Target, a DUF86-containing protein from Desulfofervidus auxilii: MILKERIIKERVKELKEVIENLKEISQLSQDEFVSSYKHYWLAERGLQLAAEILFDIGNHILAGYYKISAKDYEDILDKLKEMKVISPNLRNRLLGLGGFRNILVHEYLIIDRNKIYDELKTGLIDFEDFIKETISWLKKVK

Starting design, a 70-residue minibinder: MSDDDDDRELFELARLYRELMRLLQRVYESNDDGGDDDDDDEDGGPSSRFLRDAMMALLRRMLEIVRESQ

Here is the predicted structure of the unmutated complex.
Amino acid sequence: MILKERIIKERVKELKEVIENLKEISQLSQDEFVSSYKHYWLAERGLQLAAEILFDIGNHILAGYYKISAKDYEDILDKLKEMKVISPNLRNRLLGLGGFRNILVHEYLIIDRNKIYDELKTGLIDFEDFIKETISWLKKVK
Amino acid sequence: MSDDDDDRELFELARLYRELMRLLQRVYESNDDGGDDDDDDEDGGPSSRFLRDAMMALLRRMLEIVRESQ
């Protein structure tokens, strides 16, 4: 093992900061958001980074504590559920996050702004719940 | 025209951010499992942490520009 609690806590702080910034943008109405390329660009990148940090935390737990290799981003979430790091409910709410992240990174085309807005309004709680369940897990294995 | 400068800066930051994210993905894929060692102290692979730190800084700057443009 080389699970480093400090690394997990540092990444959690980073994820919280990204979520806070995204919440600021989520205060816009849907019409205000979709008409503003500046907010859309910021939200897209914020969501990309939030997902990346989530997967980085997950992979660190799997590799560092459980010595498990995941084959892709969705497999990270499956393995976290299997090892009871995250609940089955949270895994289900995060379904497709890896695919979403890949689209944002590998496609430079503008994604549907309404879909980005939906993630801002409904998906941030899933990131927050991931933080809570990760911290709870960390306390249990100490 | 300071608005034009802000728009240009925002565009360049957004483009650079995307490039850093693509580099981060290549680091993860080439290192495979555990090859991305977030251990700062001894690893010879600080690139994923460096890339994430750079992207955080870019996101903060983009947010500042958007806030200032009101």
């Amino acid at each position: 093992m080389i699970l480093k609690e400090r690394i997990i806590k540092e990444r959690v702080k980073e994820l919280k900061e990204v979520i806070e910034n995204l919440k600021e943008i989520s205060q816009l109405s849907q019409d205000e958001f979709v008409s503003s390329y500046k907010h859309y660009w910021l939200a897209e990148r914020g969501l990309q980074l939030a997902a990346e940090i989530l997967f980085d935390i997950g992979n660190h737990i799997l590799a560092g504590y459980y010595k498990i290799s995941a084959k892709d981003y969705e497999d990270i979430l499956d393995k976290l559920k299997e090892m009871k790091v995250i609940s089955p409910n949270l895994r289900n709410r995060l379904l497709g996050l890896g695919g979403f992240r890949n689209i944002l990174v590998h496609e430079y085309l503008i994604i549907d702004r309404n879909k980005i807005y939906d993630e801002l309004k409904t998906g941030l709680i899933d990131f927050e719940d991931f933080i809570k369940e990760t911290i709870s897990w960390l306390k249990k294995v100490k | 025209m300071s608005d034009d400068d802000d728009d240009r800066e925002l565009f360049e930051l957004a483009r650079l951010y995307r490039e850093l994210m693509r580099l981060l993905q290549r680091v993860y894929e080439s290192n495979d499992d555990g090859g991305d060692d977030d251990d700062d102290d001894e690893d010879g692979g600080p690139s994923s942490r460096f890339l994430r730190d750079a992207m955080m800084a870019l996101l903060r700057r983009m947010l500042e520009i958007v806030r200032e443009s009101q």

The site was largely helical, with a hydrophobic patch (target V18, W41, L42 and L49) among charged residues such as E14, K38, R45, E52 and D56. The binder met it with two helices joined by an acidic loop. All structures and outcomes here were computed, not measured. Each step applied swaps to the reference, the best binder so far, and was compared with it.

## Step 1: V66→I

Binder V66, in helix 2, lay against target K38, H39 and L42. Predicted affinity was about unchanged. Isoleucine kept the same neighbours, so its extra methyl group apparently added little. The reference stood.

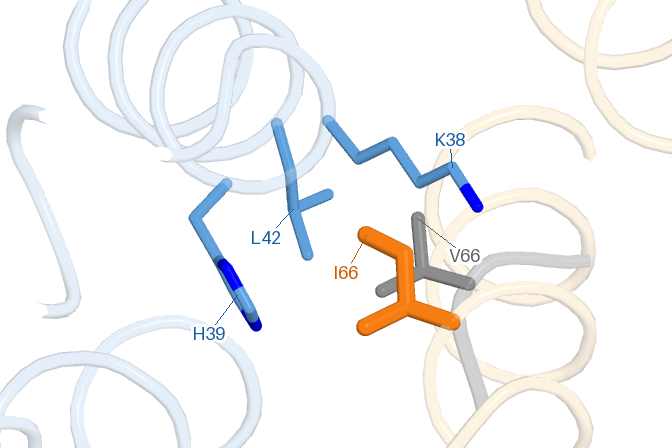
V66→I beside target K38, H39 and L42, with the old side chain gray, the new one orange and target residues blue. Each close-up shows one of several predicted models, with close polar atoms joined by dashes; the discussion ignores those that don't recur across predictions.

## Step 2: L59→F

Binder L59, in helix 2, touched target V18, L42, R45 and G46. The modelled interaction got much stronger, and this design became the reference. Phenylalanine kept those contacts and also reached N21 and L49, suggesting that a broad ring filled this mostly nonpolar hollow more completely.

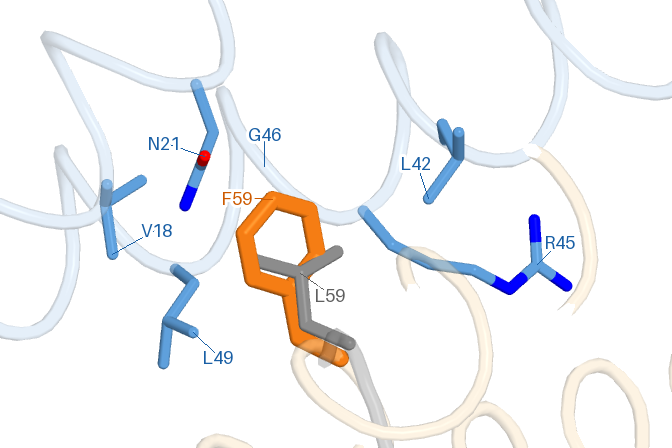
L59→F with target V18, N21, L42, R45, G46 and L49.

## Step 3: F59→M

The binder's F59 ring spanned target V18, N21, L42, R45, G46 and L49. The methionine variant was a far poorer predicted binder and was discarded. M59 retained only L42 and G46. Although hydrophobic, its slim, flexible chain probably could not fill the same space.

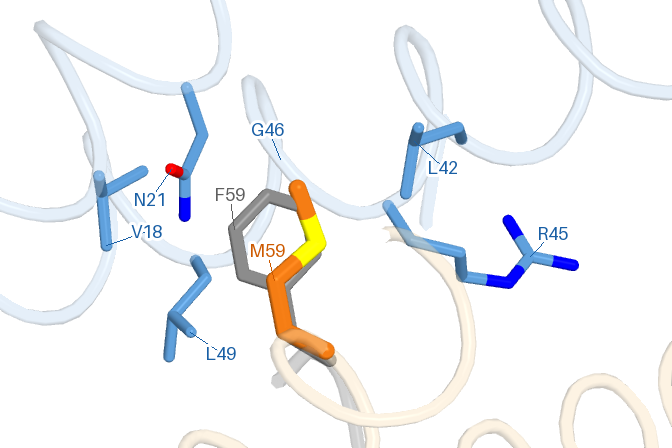
F59→M with target V18, N21, L42, R45, G46 and L49.

## Step 4: G35→Y, M62→D, S69→D

Binder loop residue G35 had no lasting contact. In helix 2, M62 rested against target W41 and R45, and S69 grazed K38. The calculation disfavored the combination, which was dropped. D62 and D69 formed salt bridges with target R45 and K38, respectively, while Y35 only brushed the surface. Replacing nonpolar contact at W41 with a charge may have outweighed the new bridges, but no swap was isolated.

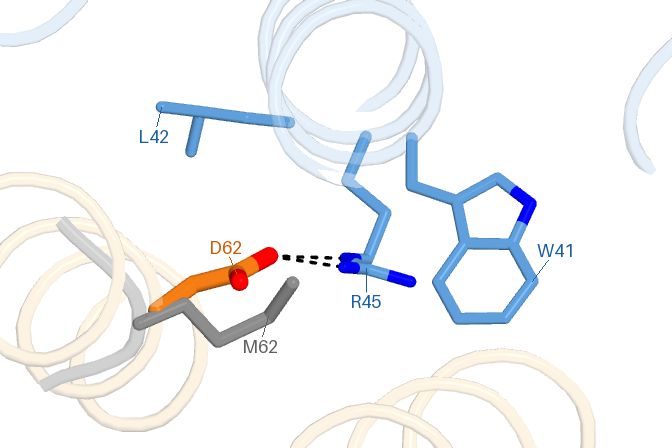
M62→D with target W41, L42 and R45.

## Step 5: Y28→R

Binder Y28, in helix 1, hydrogen-bonded to target E52 and leaned on Y73. Predicted binding stayed about level, leaving the reference in place. Arginine made a salt bridge with E52 and a hydrogen bond with Y73, but its positive charge sat near target R101, perhaps cancelling the gain.

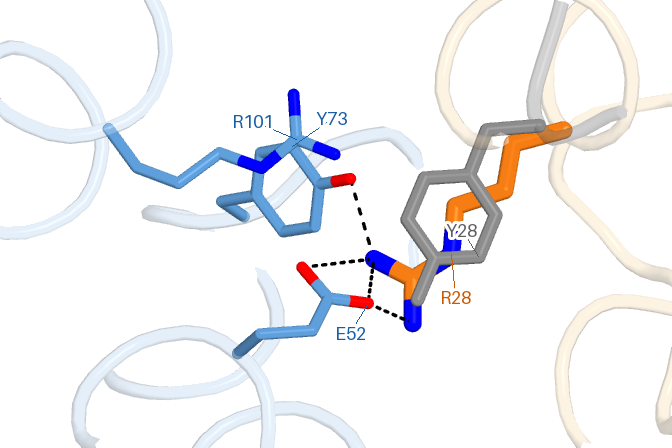
Y28→R with target E52, Y73 and R101.

## Step 6: G35→K, M56→H, V66→I

Binder G35 lay clear of the target, M56 in helix 2 touched target E14, E17, V18 and L49, and V66 touched K38, H39 and L42. Predicted affinity fell, and the swaps were not kept. K35 found no partner, H56 kept methionine's neighbours, and I66 lost L42 as the binder shifted. Since V66→I alone had been neutral, a polar histidine beside V18 and L49 was a plausible but unproven cause.

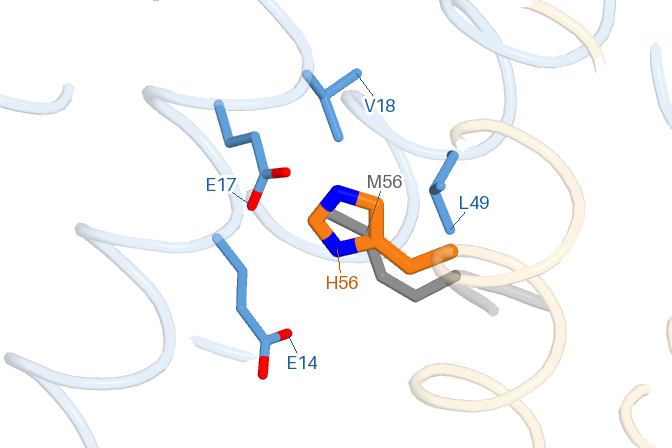
M56→H with target E14, E17, V18 and L49.

## Step 7: Q25→M, D37→E, F59→H

Binder Q25, in helix 1, hydrogen-bonded to target R101, loop residue D37 had no regular partner, and F59 occupied the hollow. This variant was predicted to bind worse and was set aside. M25 touched target R101 and V105, and E37 remained free. H59 hydrogen-bonded to N21 but lost L42, R45 and G46. The smaller, more polar ring probably fitted less well, though the other swaps may have contributed.

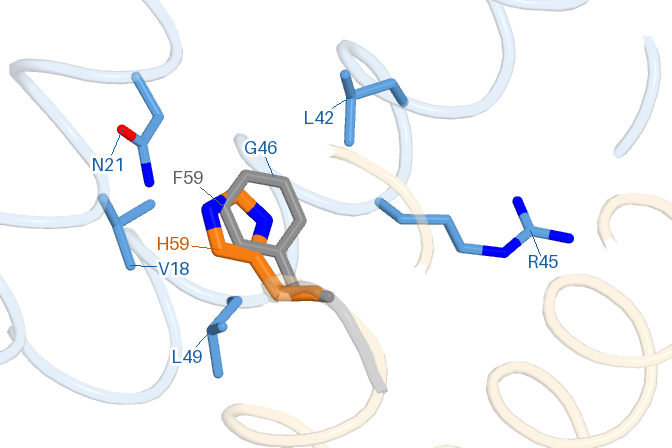
F59→H with target V18, N21, L42, R45, G46 and L49.

## Step 8: L13→Y, N31→R, G34→D

Binder L13 and N31, in helix 1, and G34, in the loop, all lacked persistent target contacts. The result was a better predicted binder and became the reference. Y13 settled against target Y37, K38 and W41 and hydrogen-bonded to the K38 backbone. R31 reached target Y73, while D34 stayed free. Extending the interface along helix 1 may have helped, but the credit could not be divided.

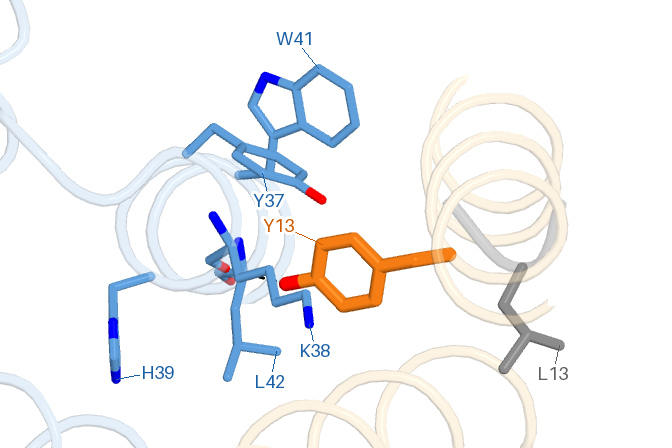
L13→Y with target Y37, K38, H39, W41 and L42, the old binder overlaid on the new pose.

## Step 9: Y13→K, R31→K, R67→K

Binder Y13 touched target Y37, K38 and W41, and R31 touched Y73. R67, in helix 2, bonded to target N21 and E24. The modelled interaction was about as strong as before, and the reference was retained. None of the lysines held a contact, but the binder moved, bringing its F11 against target Y37 and its R15 and R18 against W41. These contacts may have compensated.

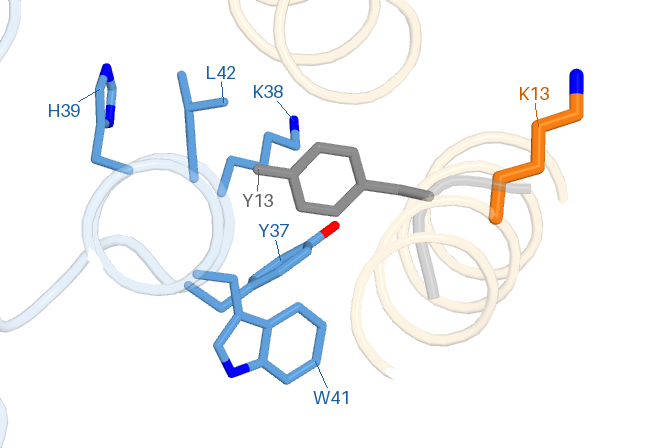
Y13→K with target Y37, K38, H39, W41 and L42.

## Step 10: L24→Q, R31→D, S69→E

Binder L24, in helix 1, lay against target Q48, L49 and E52, with a backbone hydrogen bond to R101. R31 touched target Y73, and S69 skimmed K38. Predicted affinity fell sharply, and the set was rejected. Q24 only grazed the target and D31 lost contact, although E69 formed a salt bridge with K38. Losing leucine's nonpolar surface, or bringing an acid toward target E52 and D56, could each have been responsible.

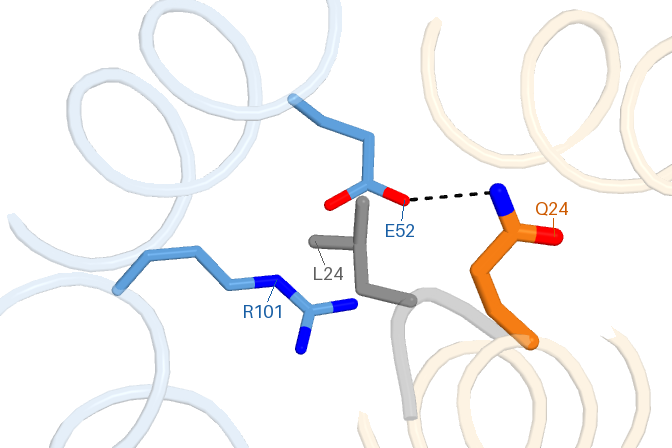
L24→Q with target E52 and R101, the old binder overlaid on the new pose.

## Step 11: Y28→D

Binder Y28 now rested against target Y73 and R101. The calculation showed no clear preference, so tyrosine stayed. Aspartate hydrogen-bonded to Y73 and formed a salt bridge with R101. Together with step 5, this suggested that the mixed surroundings offered partners to aromatic, basic and acidic side chains alike.

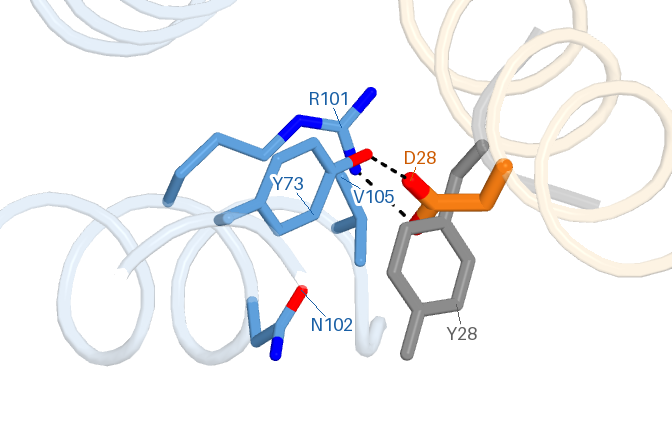
Y28→D with target Y73, R101, N102 and V105.

## Step 12: L20→D

Binder L20, in helix 1, lay against target R45. The variant was predicted to bind much worse and was discarded. Aspartate made no lasting contact, not even a salt bridge with R45. Leucine had probably covered the arginine's nonpolar stem, which a short, charged side chain could not do. Aspartate may also have destabilized the helix.

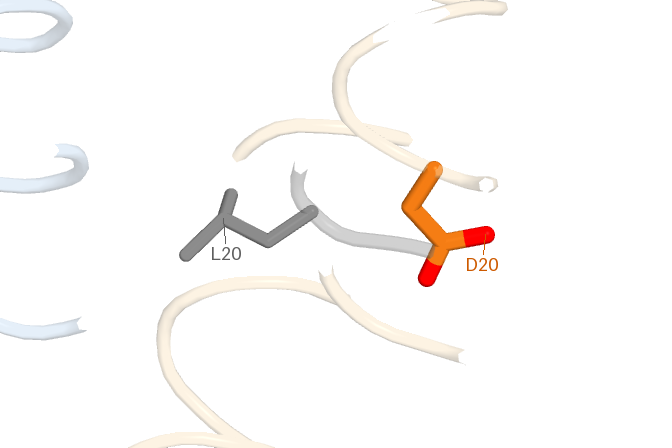
L20→D, the old binder overlaid on the new pose, with no target residue near enough to draw.

## Step 13: Y13→I

Binder Y13 contacted target Y37, K38 and W41 and bonded to the K38 backbone. Predicted affinity hardly moved, and the reference stood. Isoleucine kept K38 and W41 but lost Y37 and the hydrogen bond. As in step 9, tyrosine appeared dispensable.

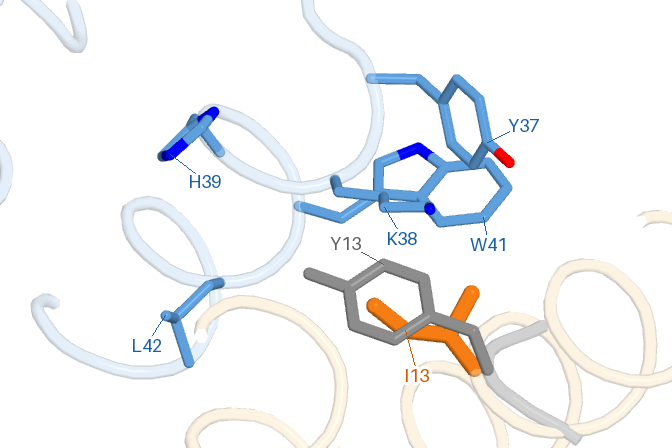
Y13→I with target Y37, K38, H39, W41 and L42.

## Step 14: R52→E

Binder R52, in helix 2, formed salt bridges with target E10 and E14 but lay against the like-charged R11. The variant was a comparable predicted binder and was not adopted. The binder shifted, placing the glutamate beside the target's E52 and D56. One charge repulsion had apparently replaced another.

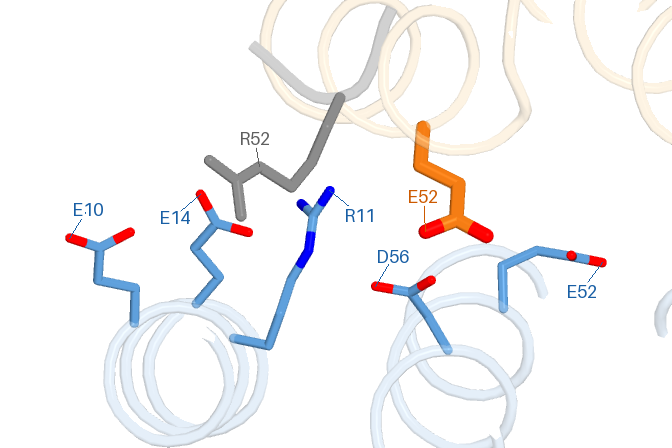
Binder R52→E with target E10, R11, E14, E52 and D56.

## Step 15: E9→D, V27→H, D41→W

In binder helix 1, E9 formed a salt bridge with target K38 and V27 touched target E52, while loop residue D41 was free. Predicted binding was essentially unaltered, as was the reference. None of the new side chains held a target contact, suggesting that the lost interactions had contributed little.

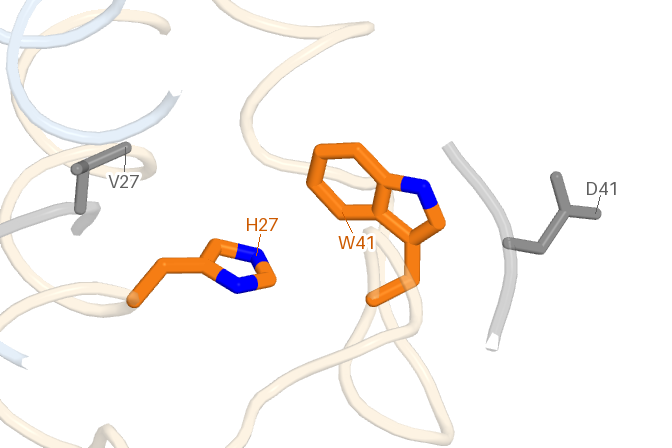
D41→W and V27→H, the old binder overlaid on the new pose, with no target residue near enough to draw.

## Step 16: F59→I

Binder F59 sat among target V18, N21, L42, G46 and L49. The modelled interaction got weaker, so phenylalanine stayed. Isoleucine reached only L42, and the binder shifted. Like the other alternatives here, this short, branched side chain seemed unable to match the ring's coverage.

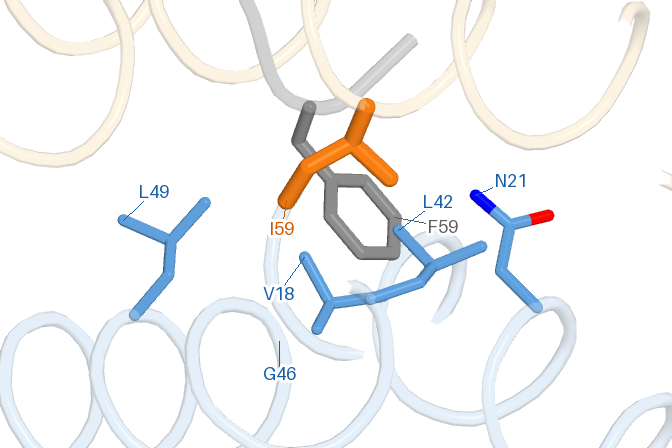
F59→I with target V18, N21, L42, G46 and L49.

## Step 17: A14→P, D41→Y, E42→G

Binder A14, in helix 1, touched target W41, while binder loop residues D41 and E42 had no stable partners. The calculation strongly disfavored these swaps, and they were dropped. The binder moved, with P14 meeting target Y37, Y41 reaching target D56 and H60, and G42 remaining free. Proline lacks the backbone NH that a helix needs and was the likeliest cause, though it was not tested alone.

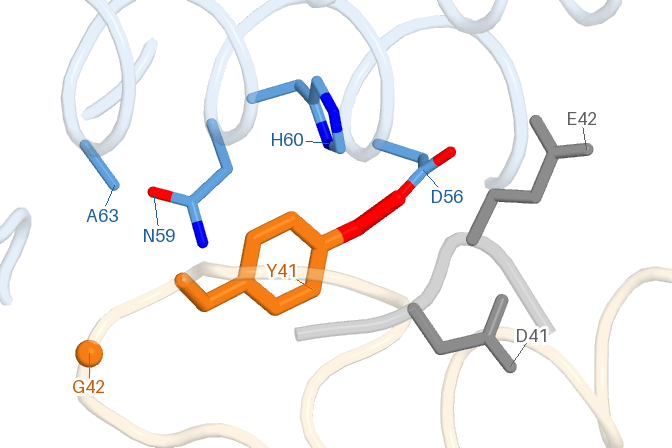
D41→Y and E42→G with target D56, N59, H60 and A63, the old binder overlaid on the new pose.

## Step 18: L63→P

Binder L63, in helix 2, lay against target N21 and L42. Predicted affinity dropped steeply, and leucine was retained. Proline touched the same residues, so lost partners did not explain the result. The binder shifted, probably because proline distorted the helix carrying F59.

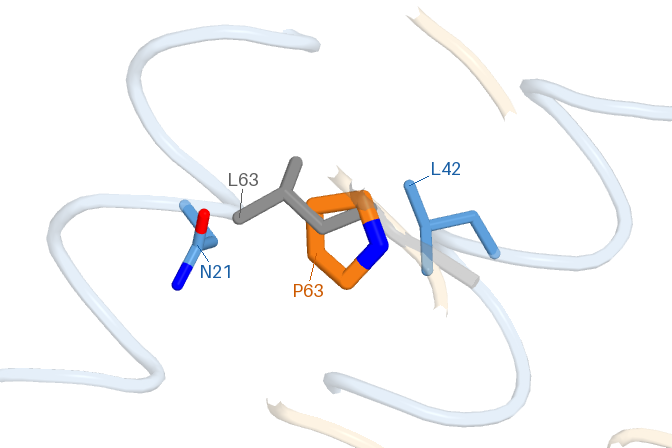
L63→P with target N21 and L42.

## Step 19: R52→L

Binder R52 still paired with target E10 and E14 while lying close to R11. The variant was predicted to bind better and became the reference. Leucine nestled against target R11 and D56, the binder shifted, and its R31 gained contact with target F55. Since glutamate had brought no gain, an uncharged side chain probably helped by making contact without repelling either neighbour.

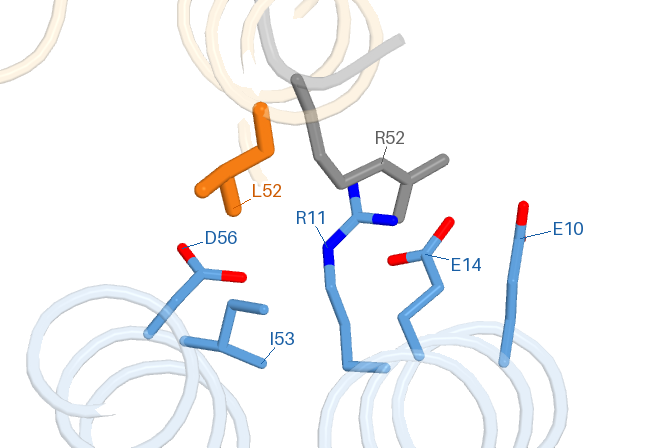
R52→L with target E10, R11, E14, I53 and D56.

## The final design

The best design overall, from step 19: MSDDDDDRELFEYARLYRELMRLLQRVYESRDDDGDDDDDDEDGGPSSRFLLDAMMALFRRMLEIVRESQ

It carried L13→Y, N31→R, G34→D, R52→L and L59→F. It was a far better predicted binder than the start, and its interface was modelled with confidence.

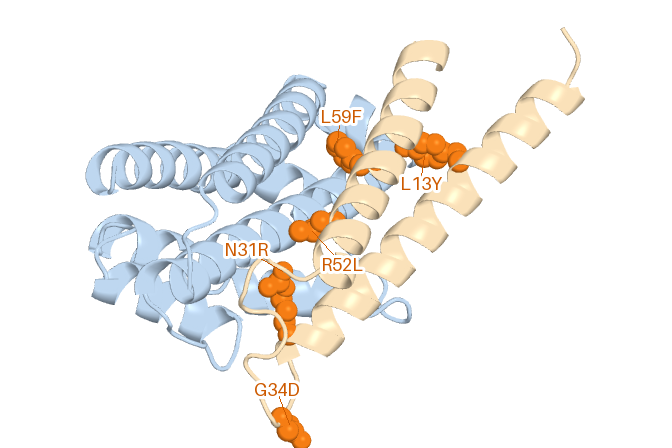
The final complex, with the target pale blue, the binder pale orange and side chains that differ from the start as orange spheres.

## What the predictions favor

Above all, the predictions favored a broad, nonpolar ring at binder position 59, where phenylalanine spanned target V18, N21, L42, G46 and L49. They also favored leucine over aspartate at binder position 20, against target R45, and leucine over either charge at position 52, between target R11 and D56.

Nonpolar side chains at binder positions 24, 56 and 62, near target L49 and L42, appeared worth keeping, although they were only changed alongside other swaps. Binder Y13 and R31 extended the interface, with R31 finally pairing with target E52 and D56, but neither was shown to be essential. Binder positions 13, 28 and 66 tolerated alternatives.

The calculations argued against proline within the helices, smaller or slimmer side chains at position 59, and trading nonpolar contacts for polar ones. New salt bridges alone brought no clear predicted gain on this mixed-charge surface.